# Mutating a minibinder against redox-active disulfide protein 2

The surface that the binder covers on redox-active disulfide protein 2 is made of short helical segments and the loops beside them, with both nonpolar and polar side chains. The binder is a helical miniprotein of 94 residues.

Target sequence: MNIQVIGTGCPTCKTLLERTKEAVKLLGVSAEIEYITDVERIVAMGIMHSPVLVIDEKPVLVGSLPSIDKIKDLIQQAG

Starting binder sequence: PNFSKEDKLFETASLLDLLMKLIRKRFPGDKEMDEYFDRIERLVREIMEDPSRRVIRKLIRALEELEKHFDFKEDEKIERFLTVKINSLKSFLN

A model of the two together, with the target as the first chain:
Amino acid sequence: MNIQVIGTGCPTCKTLLERTKEAVKLLGVSAEIEYITDVERIVAMGIMHSPVLVIDEKPVLVGSLPSIDKIKDLIQQAG
Amino acid sequence: PNFSKEDKLFETASLLDLLMKLIRKRFPGDKEMDEYFDRIERLVREIMEDPSRRVIRKLIRALEELEKHFDFKEDEKIERFLTVKINSLKSFLN
Repeated sequence: MNIQVIGTGCPTCKTLLERTKEAVKLLGVSAEIEYITDVERIVAMGIMHSPVLVIDEKPVLVGSLPSIDKIKDLIQQAG
Repeated sequence: PNFSKEDKLFETASLLDLLMKLIRKRFPGDKEMDEYFDRIERLVREIMEDPSRRVIRKLIRALEELEKHFDFKEDEKIERFLTVKINSLKSFLN
């Protein structure tokens, strides 16, 4: 399972990264988490709002910061 | 748990700041373009300190002037990104 957290590197984006790491840990799933702040990649992906959570190349969260429980649900729905 | 309207404005401004850095790399040493980039960067910083309708309007105008002054036809994704962000900024004024 590949997970990408995409954002500007702001505190909100870093919080999403930390909550995503915790959700993966709590679920015990095998997942690779990548934090993407490269502007060329962001523009190429067509991302116009941040932060973004992408699971297995599917954006599941755009421009919001949900709870760890919600992120766990999103990860489970992708599996 | 809230991603407020103000937070969304800061995210829009942050994305524009990153985009300006990307575009600036493509026009090294261009003094006219540097003036546009410097103005936009200053307005982005001002929004993050004190978001006001006046500053948002100034940023919209500066971005529209950049878009008109320079032809981004080879970079369709950059042009689309600018258009979407200008519209996003306008939506904060409604």

On the target, T12, C13, V39, E40, I42, V43 and A44 lie in helices, while T8, C10, T37, G46 to P51 and G63 to S67 lie in loops. All structures and binding outcomes here are computed, and none is measured. Each step mutates the working design, the best binder so far, which is initially the starting sequence.

## 1. F3S and L15S

F3S and L15S in the binder give what is likely a poorer binder than the start. Small hydroxyl side chains replace hydrophobic ones in the N-terminal loop and helix 1. Neither design docks reliably, so contacts cannot explain the difference. Both mutations are dropped.

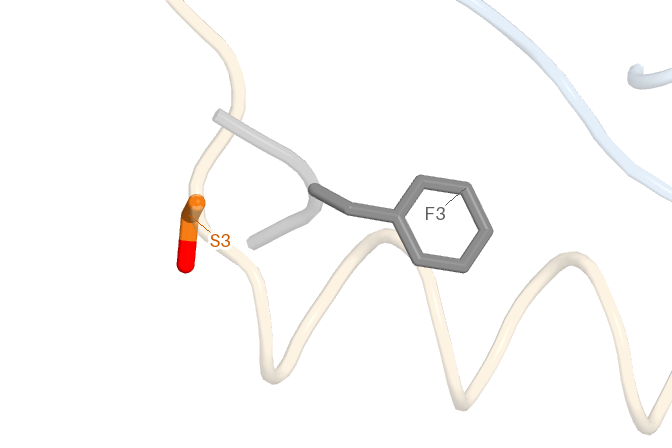
F3S, with the old binder laid onto the new pose and no target residue in range; close-ups show old side chains in gray, new ones in orange and target residues in blue. These views use one predicted model apiece and draw its polar contacts as dashes; the text follows the consensus of the predictions, so the two can differ.

## 2. E11R and V84D

Under E11R and V84D, predicted affinity for the target goes down. The first reverses a charge in helix 1, and the second puts an acid at a hydrophobic position in helix 4. Placement on the target remains uncertain, leaving the cause unknown, and the starting sequence stays.

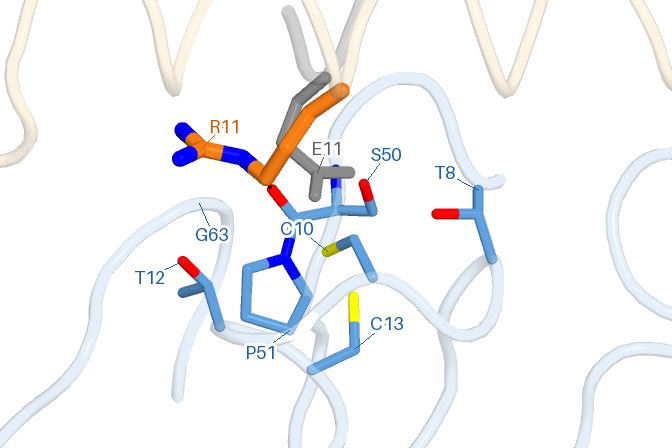
E11R with target residues including T8, C10, T12 and S50.

## 3. P1S, K25R and S88D

Should P1S, K25R and S88D be adopted, the target is predicted to be held far more tightly. A well-defined complex now appears. R25 in helix 1 forms a salt bridge with target E40, D88 in helix 4 hydrogen-bonds to target H49, and the terminal S1 grazes target L65. The polar pairings plausibly fix the orientation of the helices, although this step isolates none of the mutations. All three enter the working design.

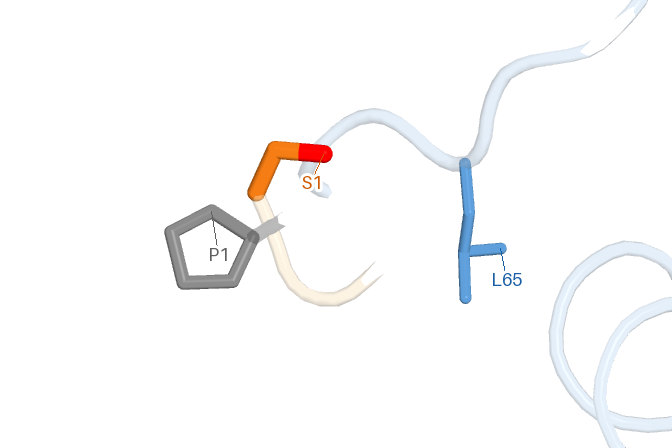
P1S with target L65.

## 4. F3E, E11K and L19V

The variant carrying F3E, E11K and L19V is modelled as a weaker binder than the working design. F3 rests against target T12, P51 and G63 to L65, whereas E3 only skims T12 and G63. K11 gives up the glutamate's hydrogen bonds to target T8 and S50, turning toward T12, P51 and the G63 backbone. In helix 1, V19 sits against target V43, but binder F81 loses that residue. The losses probably outweigh the new contacts, and the variant is set aside.

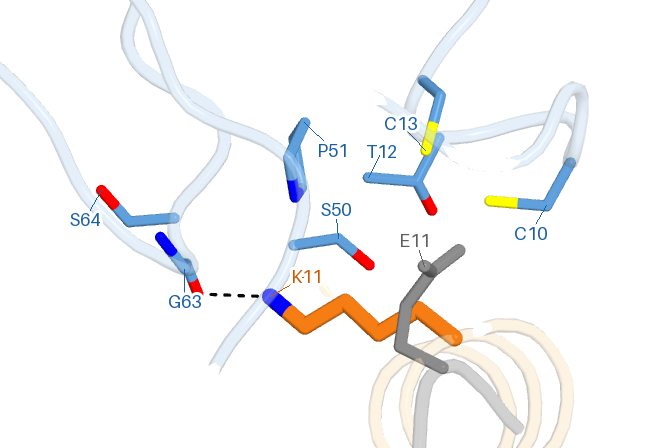
E11K with target residues including T12, S50, P51 and G63.

## 5. L19K, L22I and D88V

With L19K, L22I and D88V, the binder is likely far poorer than the working design. It no longer has a dependable position on the target. K19 introduces charge near target V39 and V43, I22 reshapes a side chain that lies on target V39 and E40, and V88 cannot hydrogen-bond to target H49. Any of these could be responsible, and none is kept.

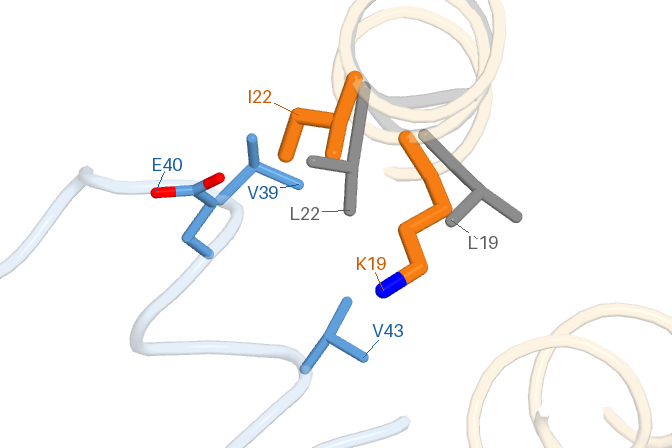
L22I and L19K with target V39, E40 and V43, the variant laid onto the earlier design's pose.

## 6. K77F, K85M and D88L

Under K77F, K85M and D88L, computed affinity falls steeply. The docking again becomes uncertain. In the working design, these helix 4 residues hydrogen-bond to the target: K77 to the A44 backbone, K85 to the M48 backbone and D88 to H49. The hydrophobic replacements cannot reproduce those bonds and are discarded. Steps 5 and 6 both remove D88, which suggests that it matters without proving it.

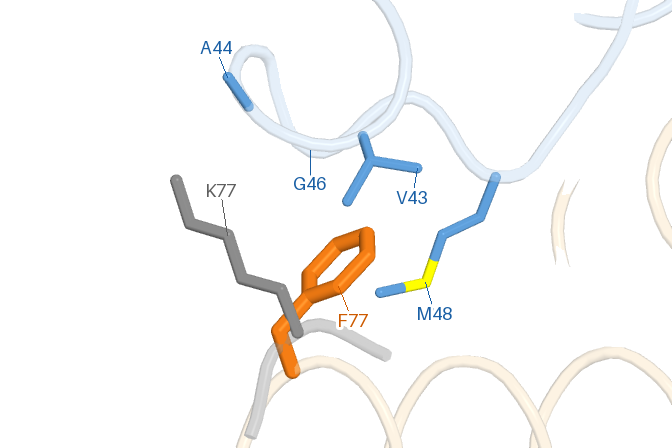
K77F with target V43, A44, G46 and M48.

## 7. F3M

With F3M adopted, the target is expected to be held more tightly. M3 retains the phenylalanine's contacts with target T12, P51, G63 and S64, though not L65. No new contact accounts for the gain; a flexible nonpolar chain may simply fit between these residues better than a rigid ring. M3 is carried forward.

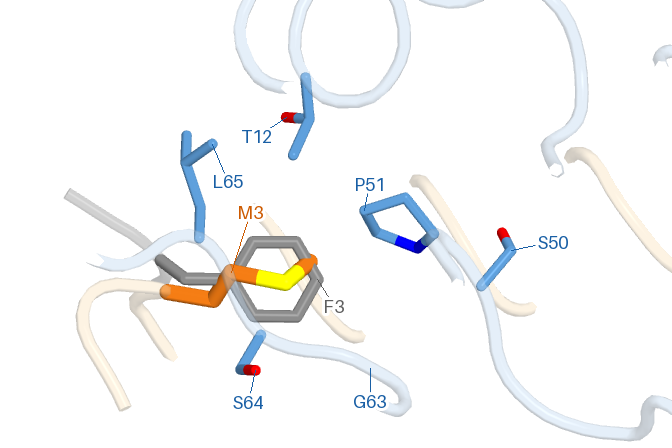
F3M with target residues including T12, P51, G63, S64 and L65.

## 8. L15Q and R25N

The L15Q and R25N variant is predicted to be much the weaker binder. In helix 1, L15 lies against target T8, H49 and S50; Q15 keeps T8 and hydrogen-bonds to S50. The short, neutral N25 loses the salt bridge to target E40, and binder F10 and E11 both leave target C10. The new hydrogen bond apparently cannot offset these losses, and the working design stands.

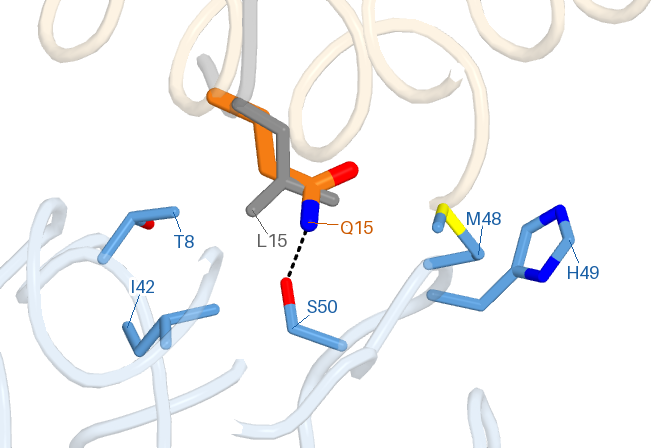
L15Q with target T8, I42, M48, H49 and S50.

## 9. R25F

R25F in the binder likely makes it far poorer than the working design. The ring only brushes target E40 and offers no charge to pair with it. This lone mutation points to the salt bridge as a major contribution, and suggests that its loss could explain much of step 8. R25 is retained.

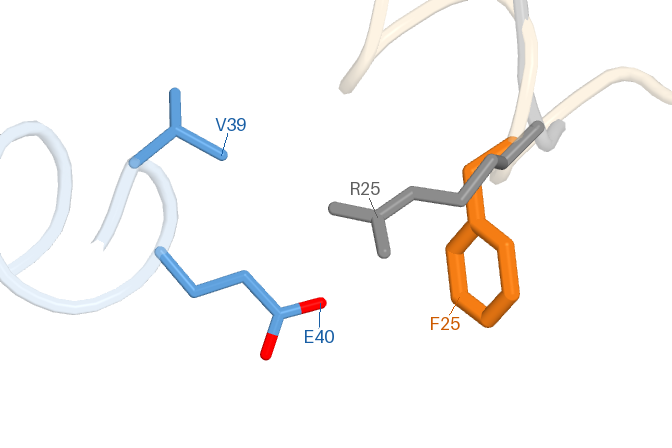
R25F with target V39 and E40.

## 10. N2D

Under N2D, predicted affinity holds steady. In the N-terminal loop, N2 leans on target L65 and hydrogen-bonds to its backbone, while D2 makes only glancing contact with target G63 to L65. That bond seems to add little, perhaps because the terminus is mobile. N2 stays.

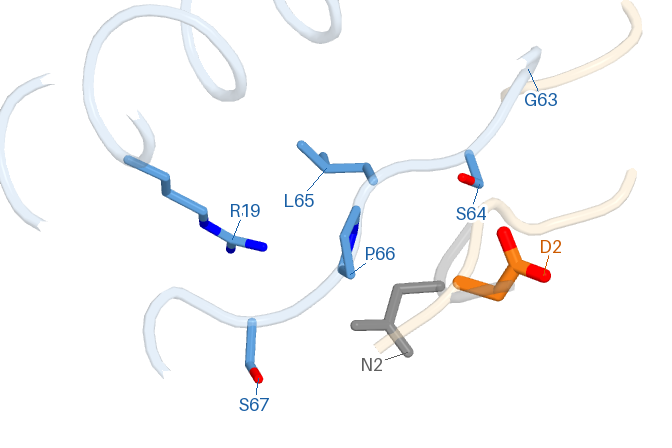
N2D with target residues including G63, S64 and L65.

## 11. D7E and E11L

Should D7E and E11L be adopted, the modelled hold on the target will be weaker. The longer E7 in helix 1 gains a hydrogen bond to target T12, which binder M3 ceases to contact. L11 nestles against target C10 and T12 but forfeits the hydrogen bond to target S50. Together with step 4, this suggests that the target's hydroxyl groups suit glutamate at position 11, although that position is never changed alone. Neither mutation is kept.

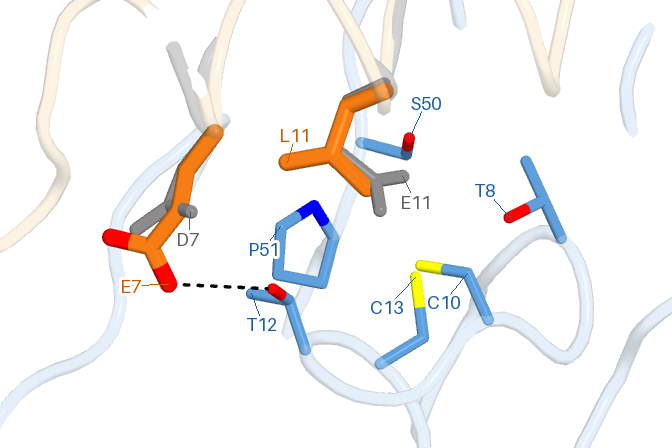
E11L and D7E with target residues including T8, C10, T12 and S50.

## 12. L15F and D30N

The variant built with L15F and D30N is computed to be the stronger binder. F15 keeps target T8 and trades H49 and S50 for the hydrophobic I42, I47 and M48. Nearby, binder R26 gains a salt bridge to target E40, F81 meets target G46, and E11 bonds to the target S50 backbone, while F10 and E11 leave target C10. N30, in a loop, makes no lasting target contact. Better filling by the ring is the likelier explanation, though untested alone. Both mutations are carried forward.

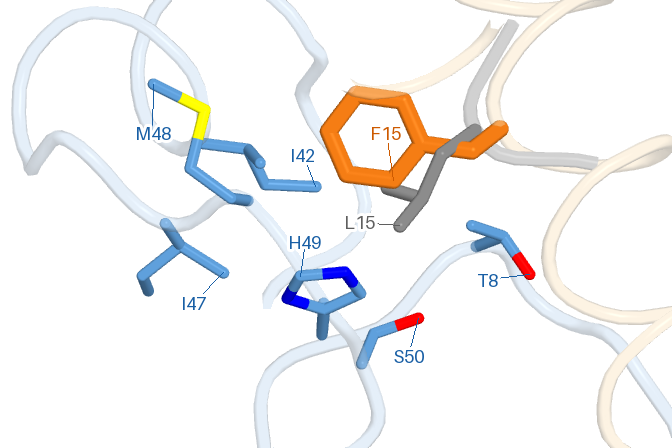
L15F with target residues including T8, I42, I47 and M48.

## 13. D7Q, L16T and I23V

D7Q, L16T and I23V give what is likely a better binder than the working design. All lie in helix 1, where Q7 lightly meets target T12 and L65, and positions 16 and 23 remain off the interface. Binder M3 now reaches target L65, and E11 contacts target P51 and hydrogen-bonds to T8. The bonds from N2 and E11 to the target backbone disappear. A subtle reseating may be responsible, but the contacts single out no mutation. All three are adopted.

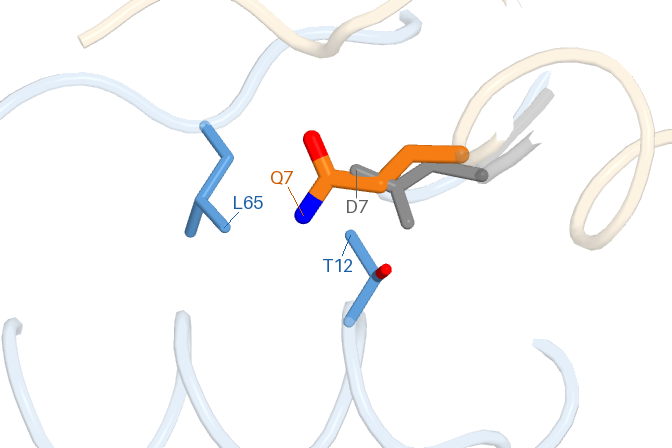
D7Q with target T12 and L65.

## 14. S4T, D17G and D38R

Under S4T, D17G and D38R, expected affinity is essentially unchanged. These positions, in the N-terminal loop, helix 1 and helix 2, engage the target neither before nor after, which probably explains why even a charge reversal is tolerated. The working design is unaltered.

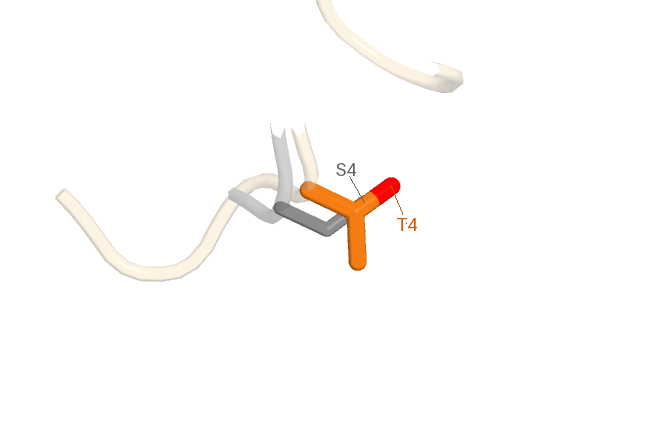
S4T, with no target residue close enough to draw.

## 15. S4T, K8R and S14A

With S4T, K8R and S14A, the target is predicted to be held about equally tightly. Binder positions 4 and 8 form no persistent contact. In helix 1, A14 rests on target T8 as S14 does, so the serine hydroxyl appears dispensable. The mutations are not taken up.

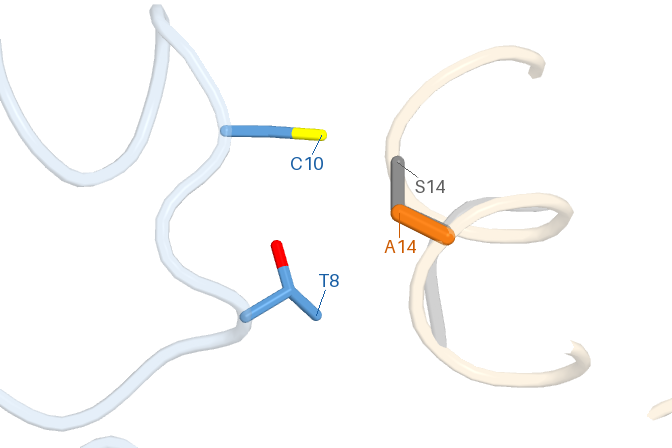
S14A with target T8 and C10.

## 16. E6K and E79K

The E6K and E79K variant is modelled as neither stronger nor weaker than the working design. These charge reversals in helices 1 and 4 have no regular target partner, unlike the charged residue at position 25. Both glutamates stay.

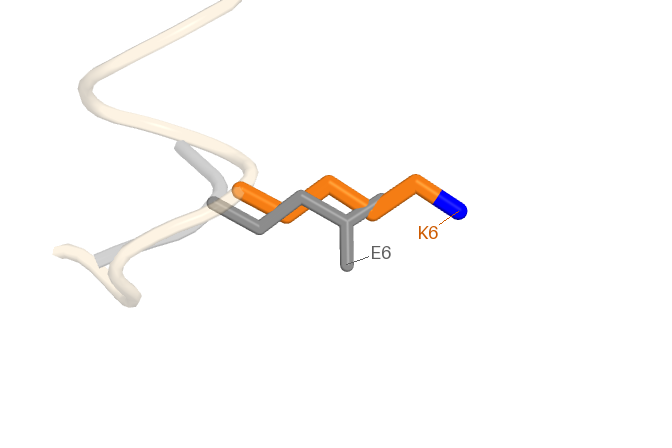
E6K, with no target residue close enough to draw.

## 17. S4T, E35R and E76P

S4T, E35R and E76P leave the binder likely on par with the working design. The N-terminal loop position and those in helices 2 and 4 all stay clear of the interface. Proline can disrupt a helix, but seems tolerated here, perhaps because it lies near the start of helix 4. None is adopted.

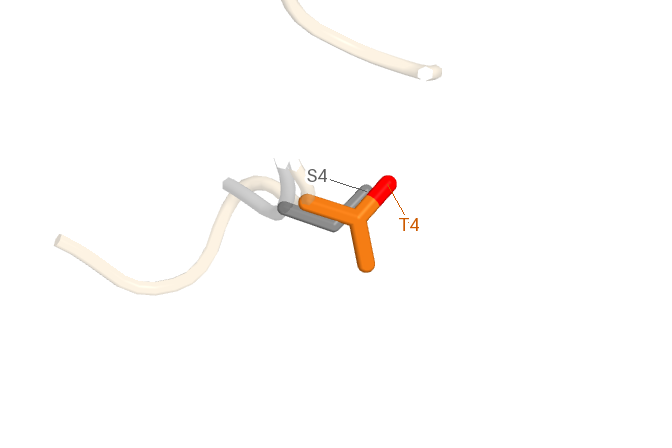
S4T, with no target residue near enough to show.

## What the target wants from a binder

The best design overall comes from step 13 and carries P1S, F3M, D7Q, L15F, L16T, I23V, K25R, D30N and S88D. It has a confidently modelled interface and is predicted to bind far better than the start.

Final binder sequence: SNMSKEQKLFETASFTDLLMKLVRRRFPGNKEMDEYFDRIERLVREIMEDPSRRVIRKLIRALEELEKHFDFKEDEKIERFLTVKINDLKSFLN

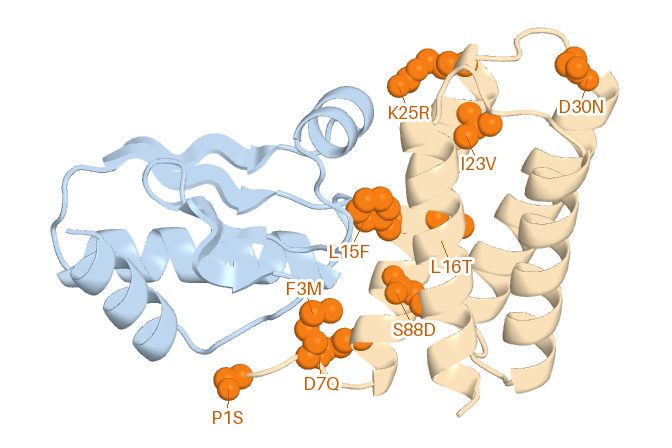
The final complex, with the target in pale blue, the binder in pale orange and side chains that differ from the start as orange spheres.

The predictions favor a hydrophobic center supplied by helices 1 and 4. Binder F15 covers target I42, I47 and M48, L18 and L22 lie on target V39, and F81 spans target V43 and G46 to M48, with R80 and V84 also against M48. At one edge, a flexible nonpolar M3 suits target T12, P51, S64 and L65. A small residue suffices at binder position 14, against target T8.

Around that center, the predictions favor matched polar groups. The clearest case is arginine at binder position 25, paired with target E40 and joined by R26. Less directly supported are E11 for the hydroxyls of target T8 and S50, D88 for target H49, and K77 and K85 for the target backbone at V43, A44 and M48.

The predictions argue against stripping the charge from position 25 and, from combined mutations only, against replacing E11, making the helix 4 hydrogen-bonding residues hydrophobic, or making positions 3 and 15 polar. Changes away from the interface mostly leave predicted binding as it is.